The target was a CENP-V/GFA domain-containing protein from the fungal order Pleosporales, possibly just one domain of the full protein. Its site combined strand residues, including Glu20, Ile23, Leu43, Ile112, Leu114 and Lys132, with loops carrying Ser87 to Gly90, Lys111 and Phe115.

Target sequence: MPTGGCMCGNVRYEVQGDMEAQILCHCYDCRKISGTTYSTNALQSKDGFKILQGTPKEHKKTADSGSNITSFFCGDCGSTMWRESDSYTGKMIIKVGTLDDHSILDNFSTKIELFTKNRPKWVGTQEGAAQK

Starting binder, an 88-residue miniprotein: GKLSVLEYLIIFLATGDEKDLKEFAEEFYKKLKNSSKSEIIKLIKEIGKFFKDPEGFTEELIKFLKENPNVTKEELAEILRKLIKKYR

The two are predicted to dock like this:
């Protein structure tokens, strides 16, 4: 059963279910959240999600599209673990790098790259992924 | 890489770009032409799960398609735009 959490271990979660989409996002908010060039995301249903330990902090933002987006992060170490958007009701956007099983990220197969206009020239394109 | 209809929907919901809505509508239209009624109903139900009132979305879209069996790609894009805005 996939589990994950923040860097310090204070917030722990589990999530069952299939990844409905495997996405790199190049938007500028994702740069600030990740501290790097893009975020690596699995979109899936919240139905299989459960907090095992601790209480994440929330940060809410209205995107330029009008969507309300909430980031769930550890208040102690700052790790952002998942996000929710009212554009994806009932879904969660898992930051795949916070999952404990490293093979999940090692075998990640990007299907979609979003906001690719923002991709720096030195960052490679994921071959076979839709470029949006 | 080919994308599923649901992946096209996810892209549009993320970008809000009219081009992405048109791609979603075109791929949905291809499914309408090439799939059984039961397959289309199942797809519409899966699309509805992205919205606050999945049953309302599903019922309205199915009704529209039953009333408009010769829907064009543009008409489909327009109804999808309206329903997504309504149920989002």
């Amino acid at each position: 059963m996939p589990t994950g959490g923040c860097m310090c271990g204070n917030v722990r979660y589990e999530v069952q279910g299939d990844m409905e989409a495997q996405i790199l996002c190049h938007c500028y908010d994702c740069r600030k959240i990740s501290g790097t060039t893009y975020s690596t995301n699995a979109l899936q249903s919240k139905d299989g999600f459960k907090i095992l330990q601790g209480t994440p902090k929330e940060h809410k933002k209205t995107a330029d599209s009008g969507s309300n987006i909430t980031s769930f992060f550890c208040g102690d170490c700052g790790s952002t673990m998942w996000r929710e958007s009212d554009s994806y009701t009932g879904k969660m956007i898992i930051k795949v790098g916070t999952l404990d099983d490293h093979s999940i990220l090692d075998n990640f197969s990007t299907k979609i790259e979003l906001f690719t206009k923002n991709r720096p020239k030195w960052v490679g394109t994921q071959e076979g992924a839709a470029q949006k | 890489g080919k994308l599923s209809v649901l992946e096209y929907l996810i892209i549009f919901l993320a970008t809000g770009d009219e081009k992405d809505l048109k791609e979603f509508a075109e791929e949905f239209y291809k499914k309408l032409k090439n799939s059984s009624k039961s397959e289309i109903i199942k797809l519409i139900k899966e699309i509805g799960k992205f919205f606050k009132d999945p049953e309302g979305f599903t019922e309205e879209l199915i009704k529209f398609l039953k009333e408009n069996p010769n829907v064009t790609k543009e008409e489909l894009a327009e109804i999808l735009r309206k329903l997504i805005k309504k149920y989002r």

Everything said here about structures, outcomes and binding comes from computed predictions, not measurements. Each step mutated the parent, meaning the best design up to that point.

## Step 1: position 13

The calculation was indifferent to p.Leu13Phe. In the binder's first helix, phenylalanine lay against target Tyr88 as leucine had, so the ring apparently offered little extra. Backbone hydrogen bonds to target Tyr88 and Thr89 were lost elsewhere, and the parent stayed.

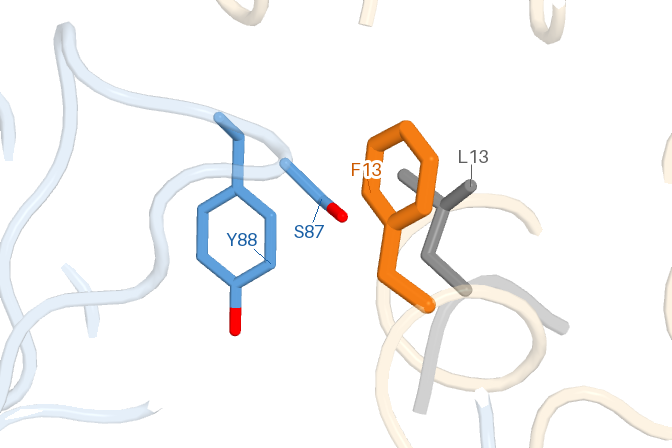
Close-up of p.Leu13Phe near target Ser87 and Tyr88, with the old side chain gray, the new one orange and target residues blue. The close-ups each come from a single predicted structure, whose polar contacts are dashed; the text follows the consensus of the predictions, so the two can differ.

## Step 2: positions 3 and 7

With p.Leu3Phe + p.Glu7Leu, the design was neither favored nor disfavored, and it was not kept. In the binder's opening loop, Phe3 retained target Ala130 but let go of Lys111. In the first helix, Leu7 replaced a salt bridge to that lysine with nonpolar contact. Added packing elsewhere may have offset the losses.

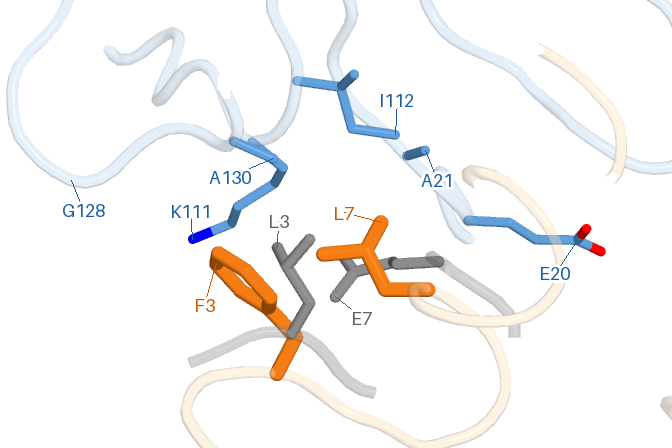
The p.Leu3Phe + p.Glu7Leu mutations near target Lys111, Ile112 and Ala130.

## Step 3: positions 11 and 23

The pair p.Ile11Phe + p.Glu23Lys was strongly disfavored by the calculation. Binder Ile11 had rested on target Ile112, Leu114 and Lys132, while Glu23, in the second helix, formed a salt bridge with Lys132. The mutant could not be placed reliably on the target. Crowding by the ring, repulsion between lysines or both could have been responsible.

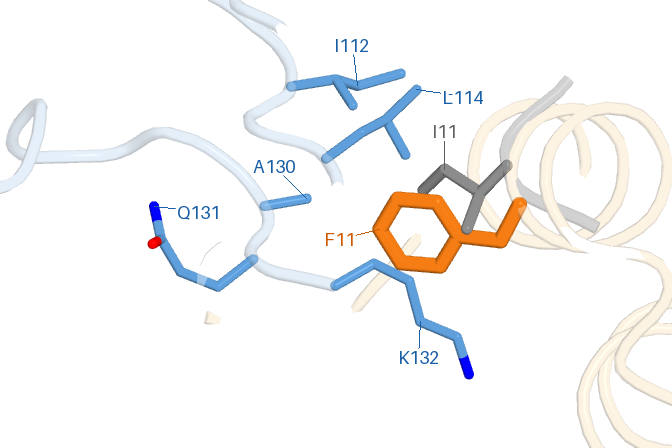
Position of p.Ile11Phe relative to target Ile112, Leu114 and Lys132.

## Step 4: position 88

The calculation favored p.Arg88Gln, which became the parent. At the binder's C-terminus, arginine had hydrogen-bonded to target Ser87; glutamine bonded to that serine's backbone and also packed against it. Binder Phe50 gained a backbone hydrogen bond to target Gly90, though Ile10 lost one to Tyr88. The shorter, neutral amide seemed to fit this loop more closely.

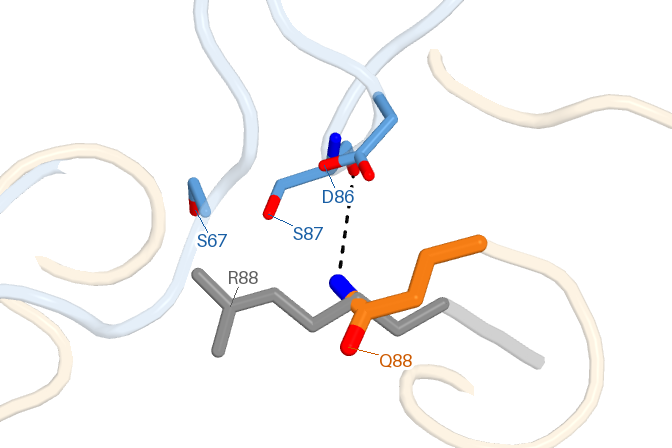
The p.Arg88Gln mutation beside target Asp86 and Ser87.

## Step 5: positions 15 and 88

Combining p.Thr15Ser + p.Gln88Glu gave a disfavored design. In the binder's first helix, Thr15 had grazed target Ser65, Leu114 and Phe115, whereas serine reached only Ser65. Binder Glu88 lost the hydrogen bond to target Ser87. A carboxylate cannot donate as an amide does, and nearby target Asp86 may have repelled it, though neither mutation was tested alone.

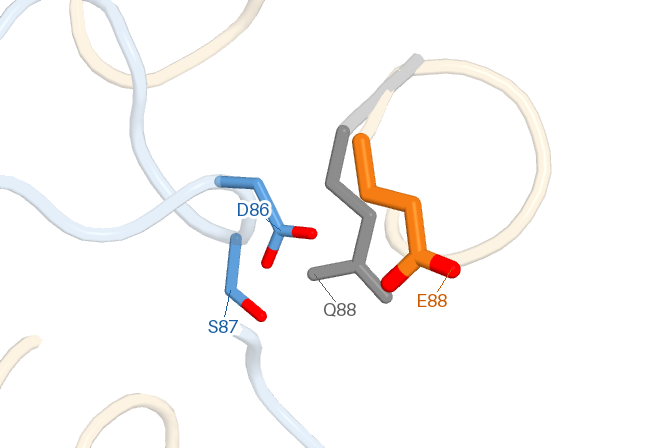
View of p.Gln88Glu with target Asp86 and Ser87.

## Step 6: position 13

On its own, p.Leu13Pro was disfavored by the calculation. Proline kept contact with target Tyr88, added Ser87 and made a backbone hydrogen bond to Ser65, but binder Phe50 lost its bond to target Gly90. Proline lacks the backbone NH that a helix needs, so strain may have outweighed the new contacts.

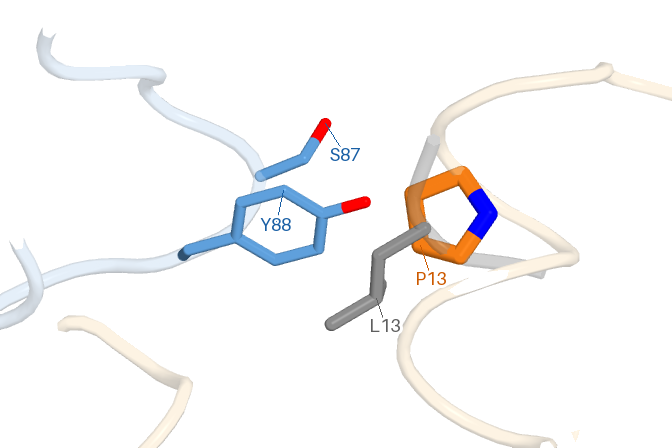
The p.Leu13Pro mutation next to target Ser87 and Tyr88.

## Step 7: positions 2 and 50

The calculation disfavored p.Lys2Tyr + p.Phe50Tyr. Binder residue 2 merely brushed target Lys111 in either form. In the third helix, Tyr50 gained a hydrogen bond to target Glu20 but gave up Leu43 and the backbone bond to Gly90. The hydroxyl plausibly drew the ring away from its nonpolar seat.

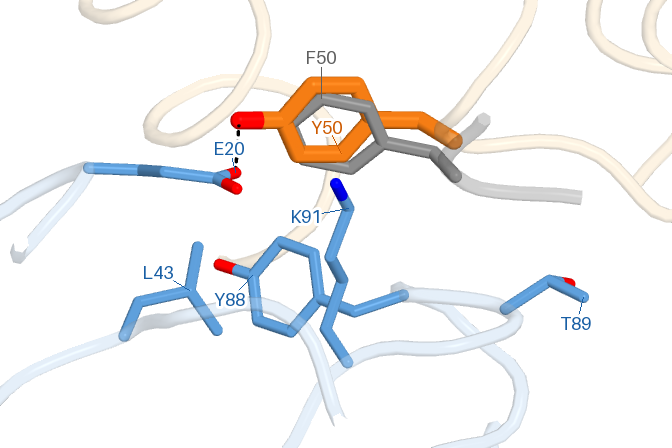
Close-up of p.Phe50Tyr among target Glu20, Leu43, Tyr88 and Lys91.

## Step 8: positions 15 and 23

Against the parent, p.Thr15Ser + p.Glu23Asp was disfavored. Binder Ser15 again lost threonine's light touch on target Leu114 and Phe115, while Asp23 preserved the salt bridge to Lys132. Such small contact changes did not clearly explain the result.

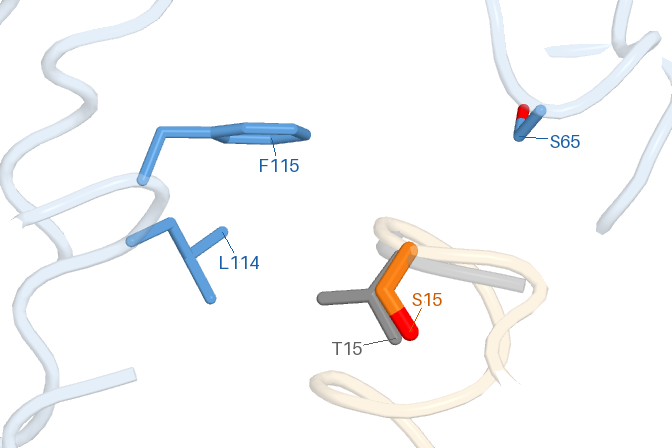
The p.Thr15Ser mutation facing target Ser65, Leu114 and Phe115.

## Step 9: positions 13 and 50

The calculation heavily disfavored p.Leu13Phe + p.Phe50Gln. Binder Phe13 still covered target Tyr88, but Gln50 lost the ring's packing on Leu43, Tyr88 and Lys91, along with the backbone bonds to Thr89 and Gly90. Since p.Leu13Phe alone had been neutral in an earlier parent, the polar replacement at 50 was the likelier cause.

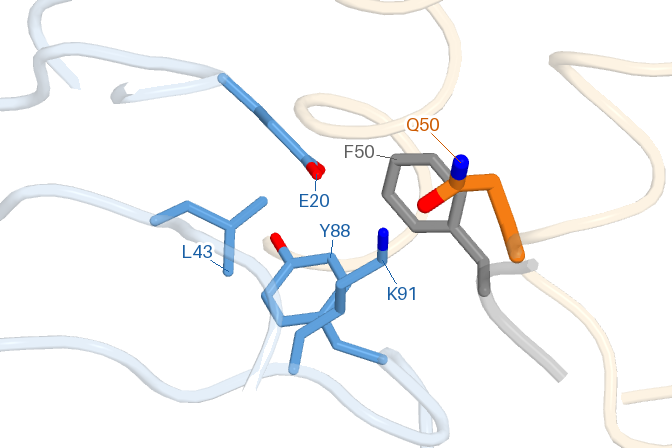
View of p.Phe50Gln with target Glu20, Leu43, Tyr88 and Lys91.

## Step 10: positions 7 and 50

The double mutant p.Glu7Asp + p.Phe50Met came out disfavored. Binder Asp7 traded contact with target Ile112 for a salt bridge to Lys111. Met50 held both backbone bonds and stayed on target Tyr88 and Lys91, but missed Leu43. A flexible chain perhaps filled this space less well than a flat ring.

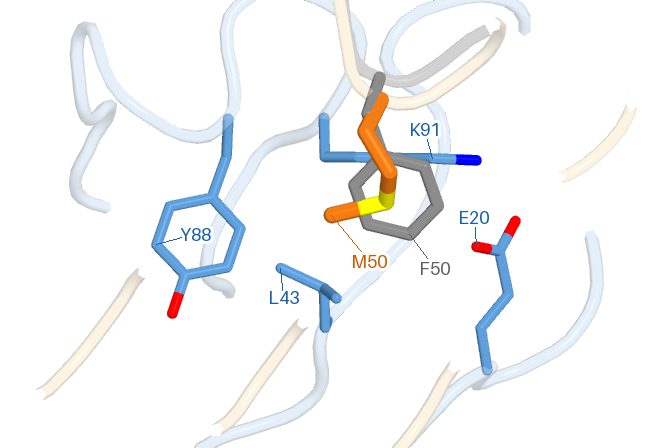
The p.Phe50Met mutation near target Leu43, Tyr88 and Lys91.

## Step 11: positions 23 and 51

For p.Glu23Asp + p.Phe51Gln, the calculation favored the parent over the mutant. Binder Asp23 still paired with target Lys132. Phe51, in the loop after the third helix, had skimmed target Ser87, Thr89 and Gly90; glutamine skimmed only Thr89. Neighboring Phe50 lost its bond to Gly90, so the second ring may have helped position this segment.

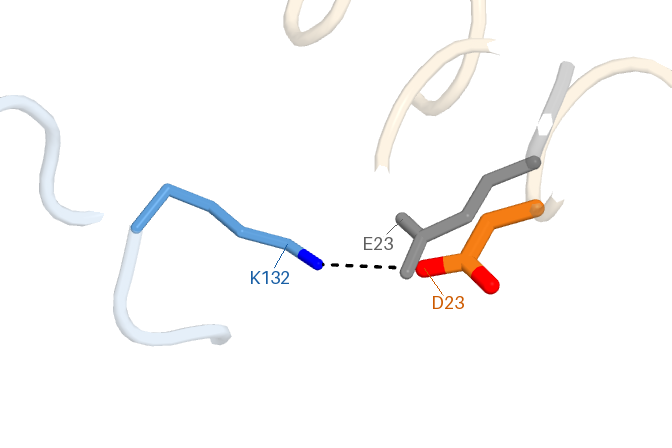
Close-up of p.Glu23Asp opposite target Lys132.

## Step 12: positions 13 and 23

The p.Leu13His + p.Glu23Ile design was disfavored by a wide margin. Binder His13 remained on target Tyr88, but Ile23 could not form a salt bridge to Lys132, which paired with binder Asp20 instead. Contacts with target Leu114, Ala130 and Thr89 were also lost. Either the more polar residue at 13 or the missing acid could have unsettled the fit.

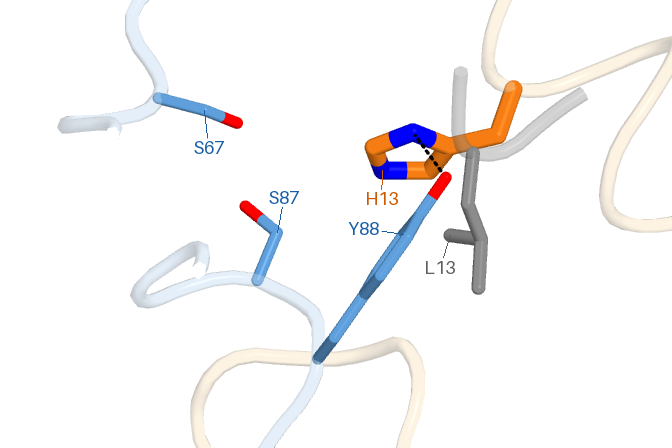
The p.Leu13His mutation beside target Ser67, Ser87 and Tyr88.

## Step 13: positions 11 and 15

The calculation favored p.Ile11Val + p.Thr15His, and both mutations entered the parent. Though smaller, binder Val11 kept contact with target Ile112, Leu114 and Lys132. His15 packed against target Phe115 and Lys132, where threonine had made only glancing contacts. Reduced bulk at 11, longer reach at 15 or both may have helped.

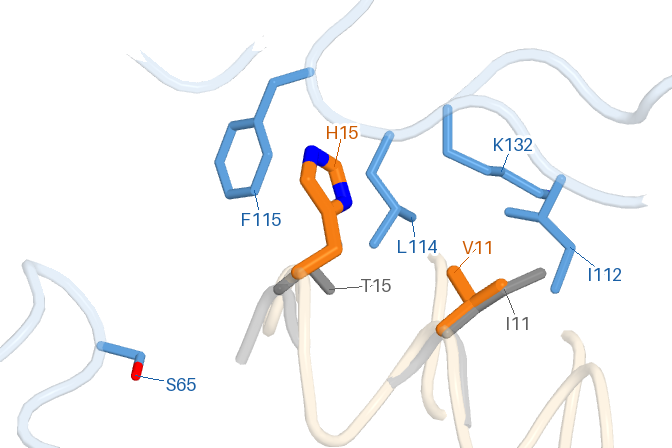
The p.Ile11Val + p.Thr15His mutations against target Ile112, Leu114, Phe115 and Lys132.

## Step 14: positions 3 and 52

Together, p.Leu3Ile + p.Lys52Tyr were sharply disfavored by the calculation. Binder Ile3 kept target Ala130 but lost Ile112, perhaps because it branches closer to the backbone than leucine. In the loop after the third helix, Tyr52 hardly reached target Thr89, on which lysine had packed. Both ends of the interface thus lost contact.

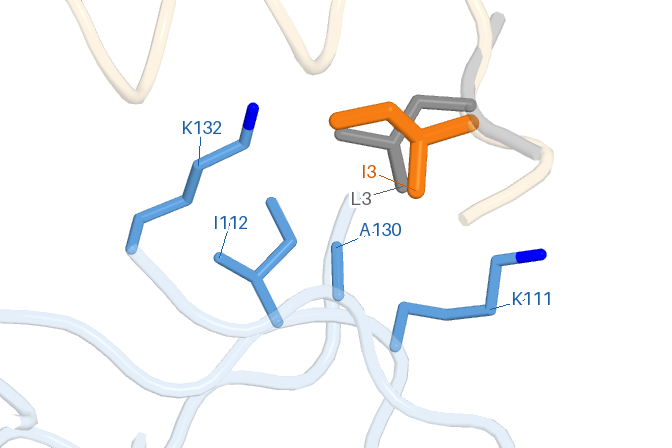
View of p.Leu3Ile near target Lys111, Ile112 and Ala130.

## Step 15: positions 2 and 15

Introducing p.Lys2Glu + p.His15Phe left the design disfavored. Binder Glu2 settled on target Ala130, and Phe15 added Leu114 to histidine's contacts. However, binder Val11 lost Leu114, and Phe50 lost its bond to target Gly90. The larger ring may have displaced existing packing, although its effect was not isolated.

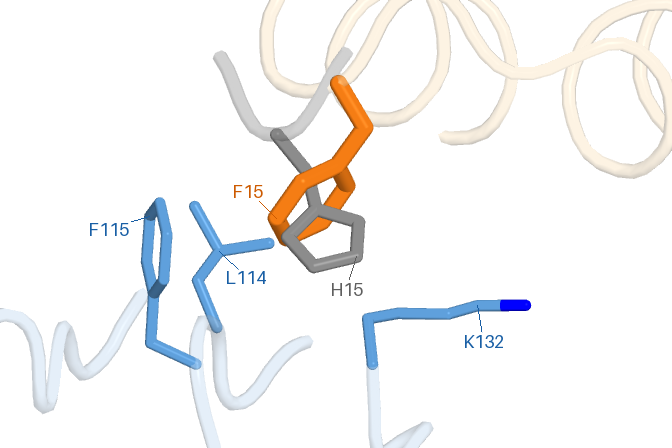
The p.His15Phe mutation among target Leu114, Phe115 and Lys132.

## Step 16: positions 10 and 15

The combination p.Ile10Tyr + p.His15Thr was favored by the calculation and became the parent. In the binder's first helix, Ile10 had contacted target Ala21 and Leu43; tyrosine spanned Ile23, Leu43, Tyr88, Ile93 and Leu114. Binder Lys52 also gained a backbone hydrogen bond to target Thr89. Since Thr15 returned to marginal contact, broader coverage of this hydrophobic patch was the likelier benefit, though it was not tested separately.

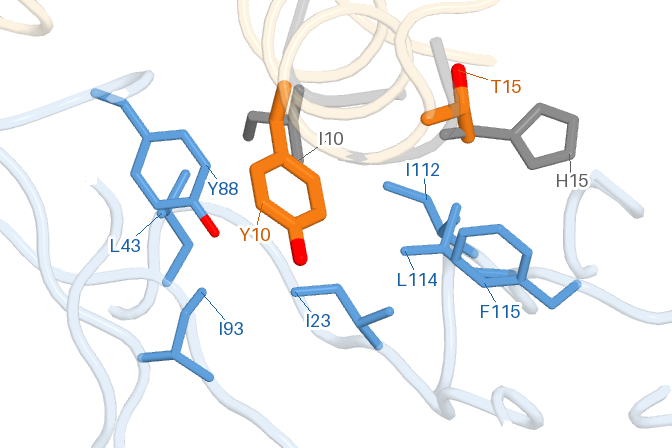
The p.Ile10Tyr + p.His15Thr mutations with target Ile23, Leu43, Tyr88, Ile93, Leu114 and Phe115.

## Step 17: positions 2 and 10

The calculation strongly disfavored p.Lys2Arg + p.Tyr10Glu. Binder residue 2 stayed peripheral, while Glu10 kept only target Leu43 from tyrosine's patch and put a negative charge near target Glu20. Binder Gln88 also lost its bond to target Ser87. Lost packing and charge repulsion at position 10 probably dominated.

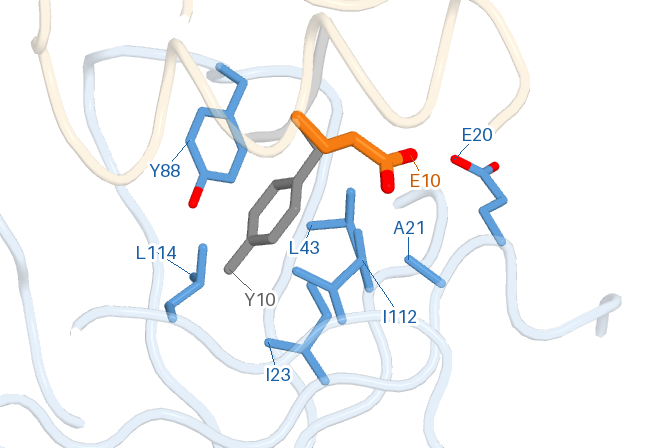
Close-up of p.Tyr10Glu near target Glu20, Ile23, Leu43 and Leu114.

## What the target wants

The best design came from step 16 and carried p.Ile10Tyr + p.Ile11Val + p.Arg88Gln relative to the start. The calculation favored it greatly over the starting binder and modelled its interface with confidence.

Final binder: GKLSVLEYLYVFLATGDEKDLKEFAEEFYKKLKNSSKSEIIKLIKEIGKFFKDPEGFTEELIKFLKENPNVTKEELAEILRKLIKKYQ

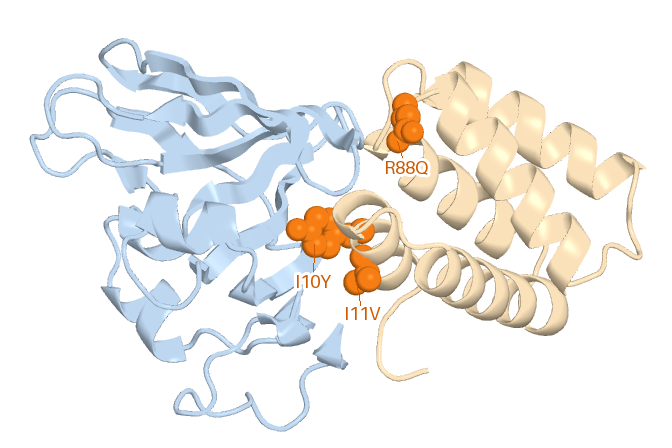
The final complex, with the target pale blue, the binder pale orange and side chains that differ from the start as orange spheres.

The predictions favored an aromatic center: binder Tyr10 across the hydrophobic patch around target Ile23, Leu43 and Leu114, and binder Phe50 on target Leu43, Tyr88 and Lys91, with its backbone bonded to Thr89 and Gly90. Around these, they favored a compact aliphatic residue at binder position 11, leucine at 3, leucine or phenylalanine at 13, lysine at 52 and a neutral amide at 88. Binder Glu7 and Glu23 paired with target Lys111 and Lys132, although the acid at 7 appeared replaceable.

The predictions argued against proline at binder position 13 and, with less certainty because these mutations came in pairs, against acids at 10 or 88, tyrosine, methionine or glutamine at 50, serine at 15, a bulky ring at 11, and replacing Glu23.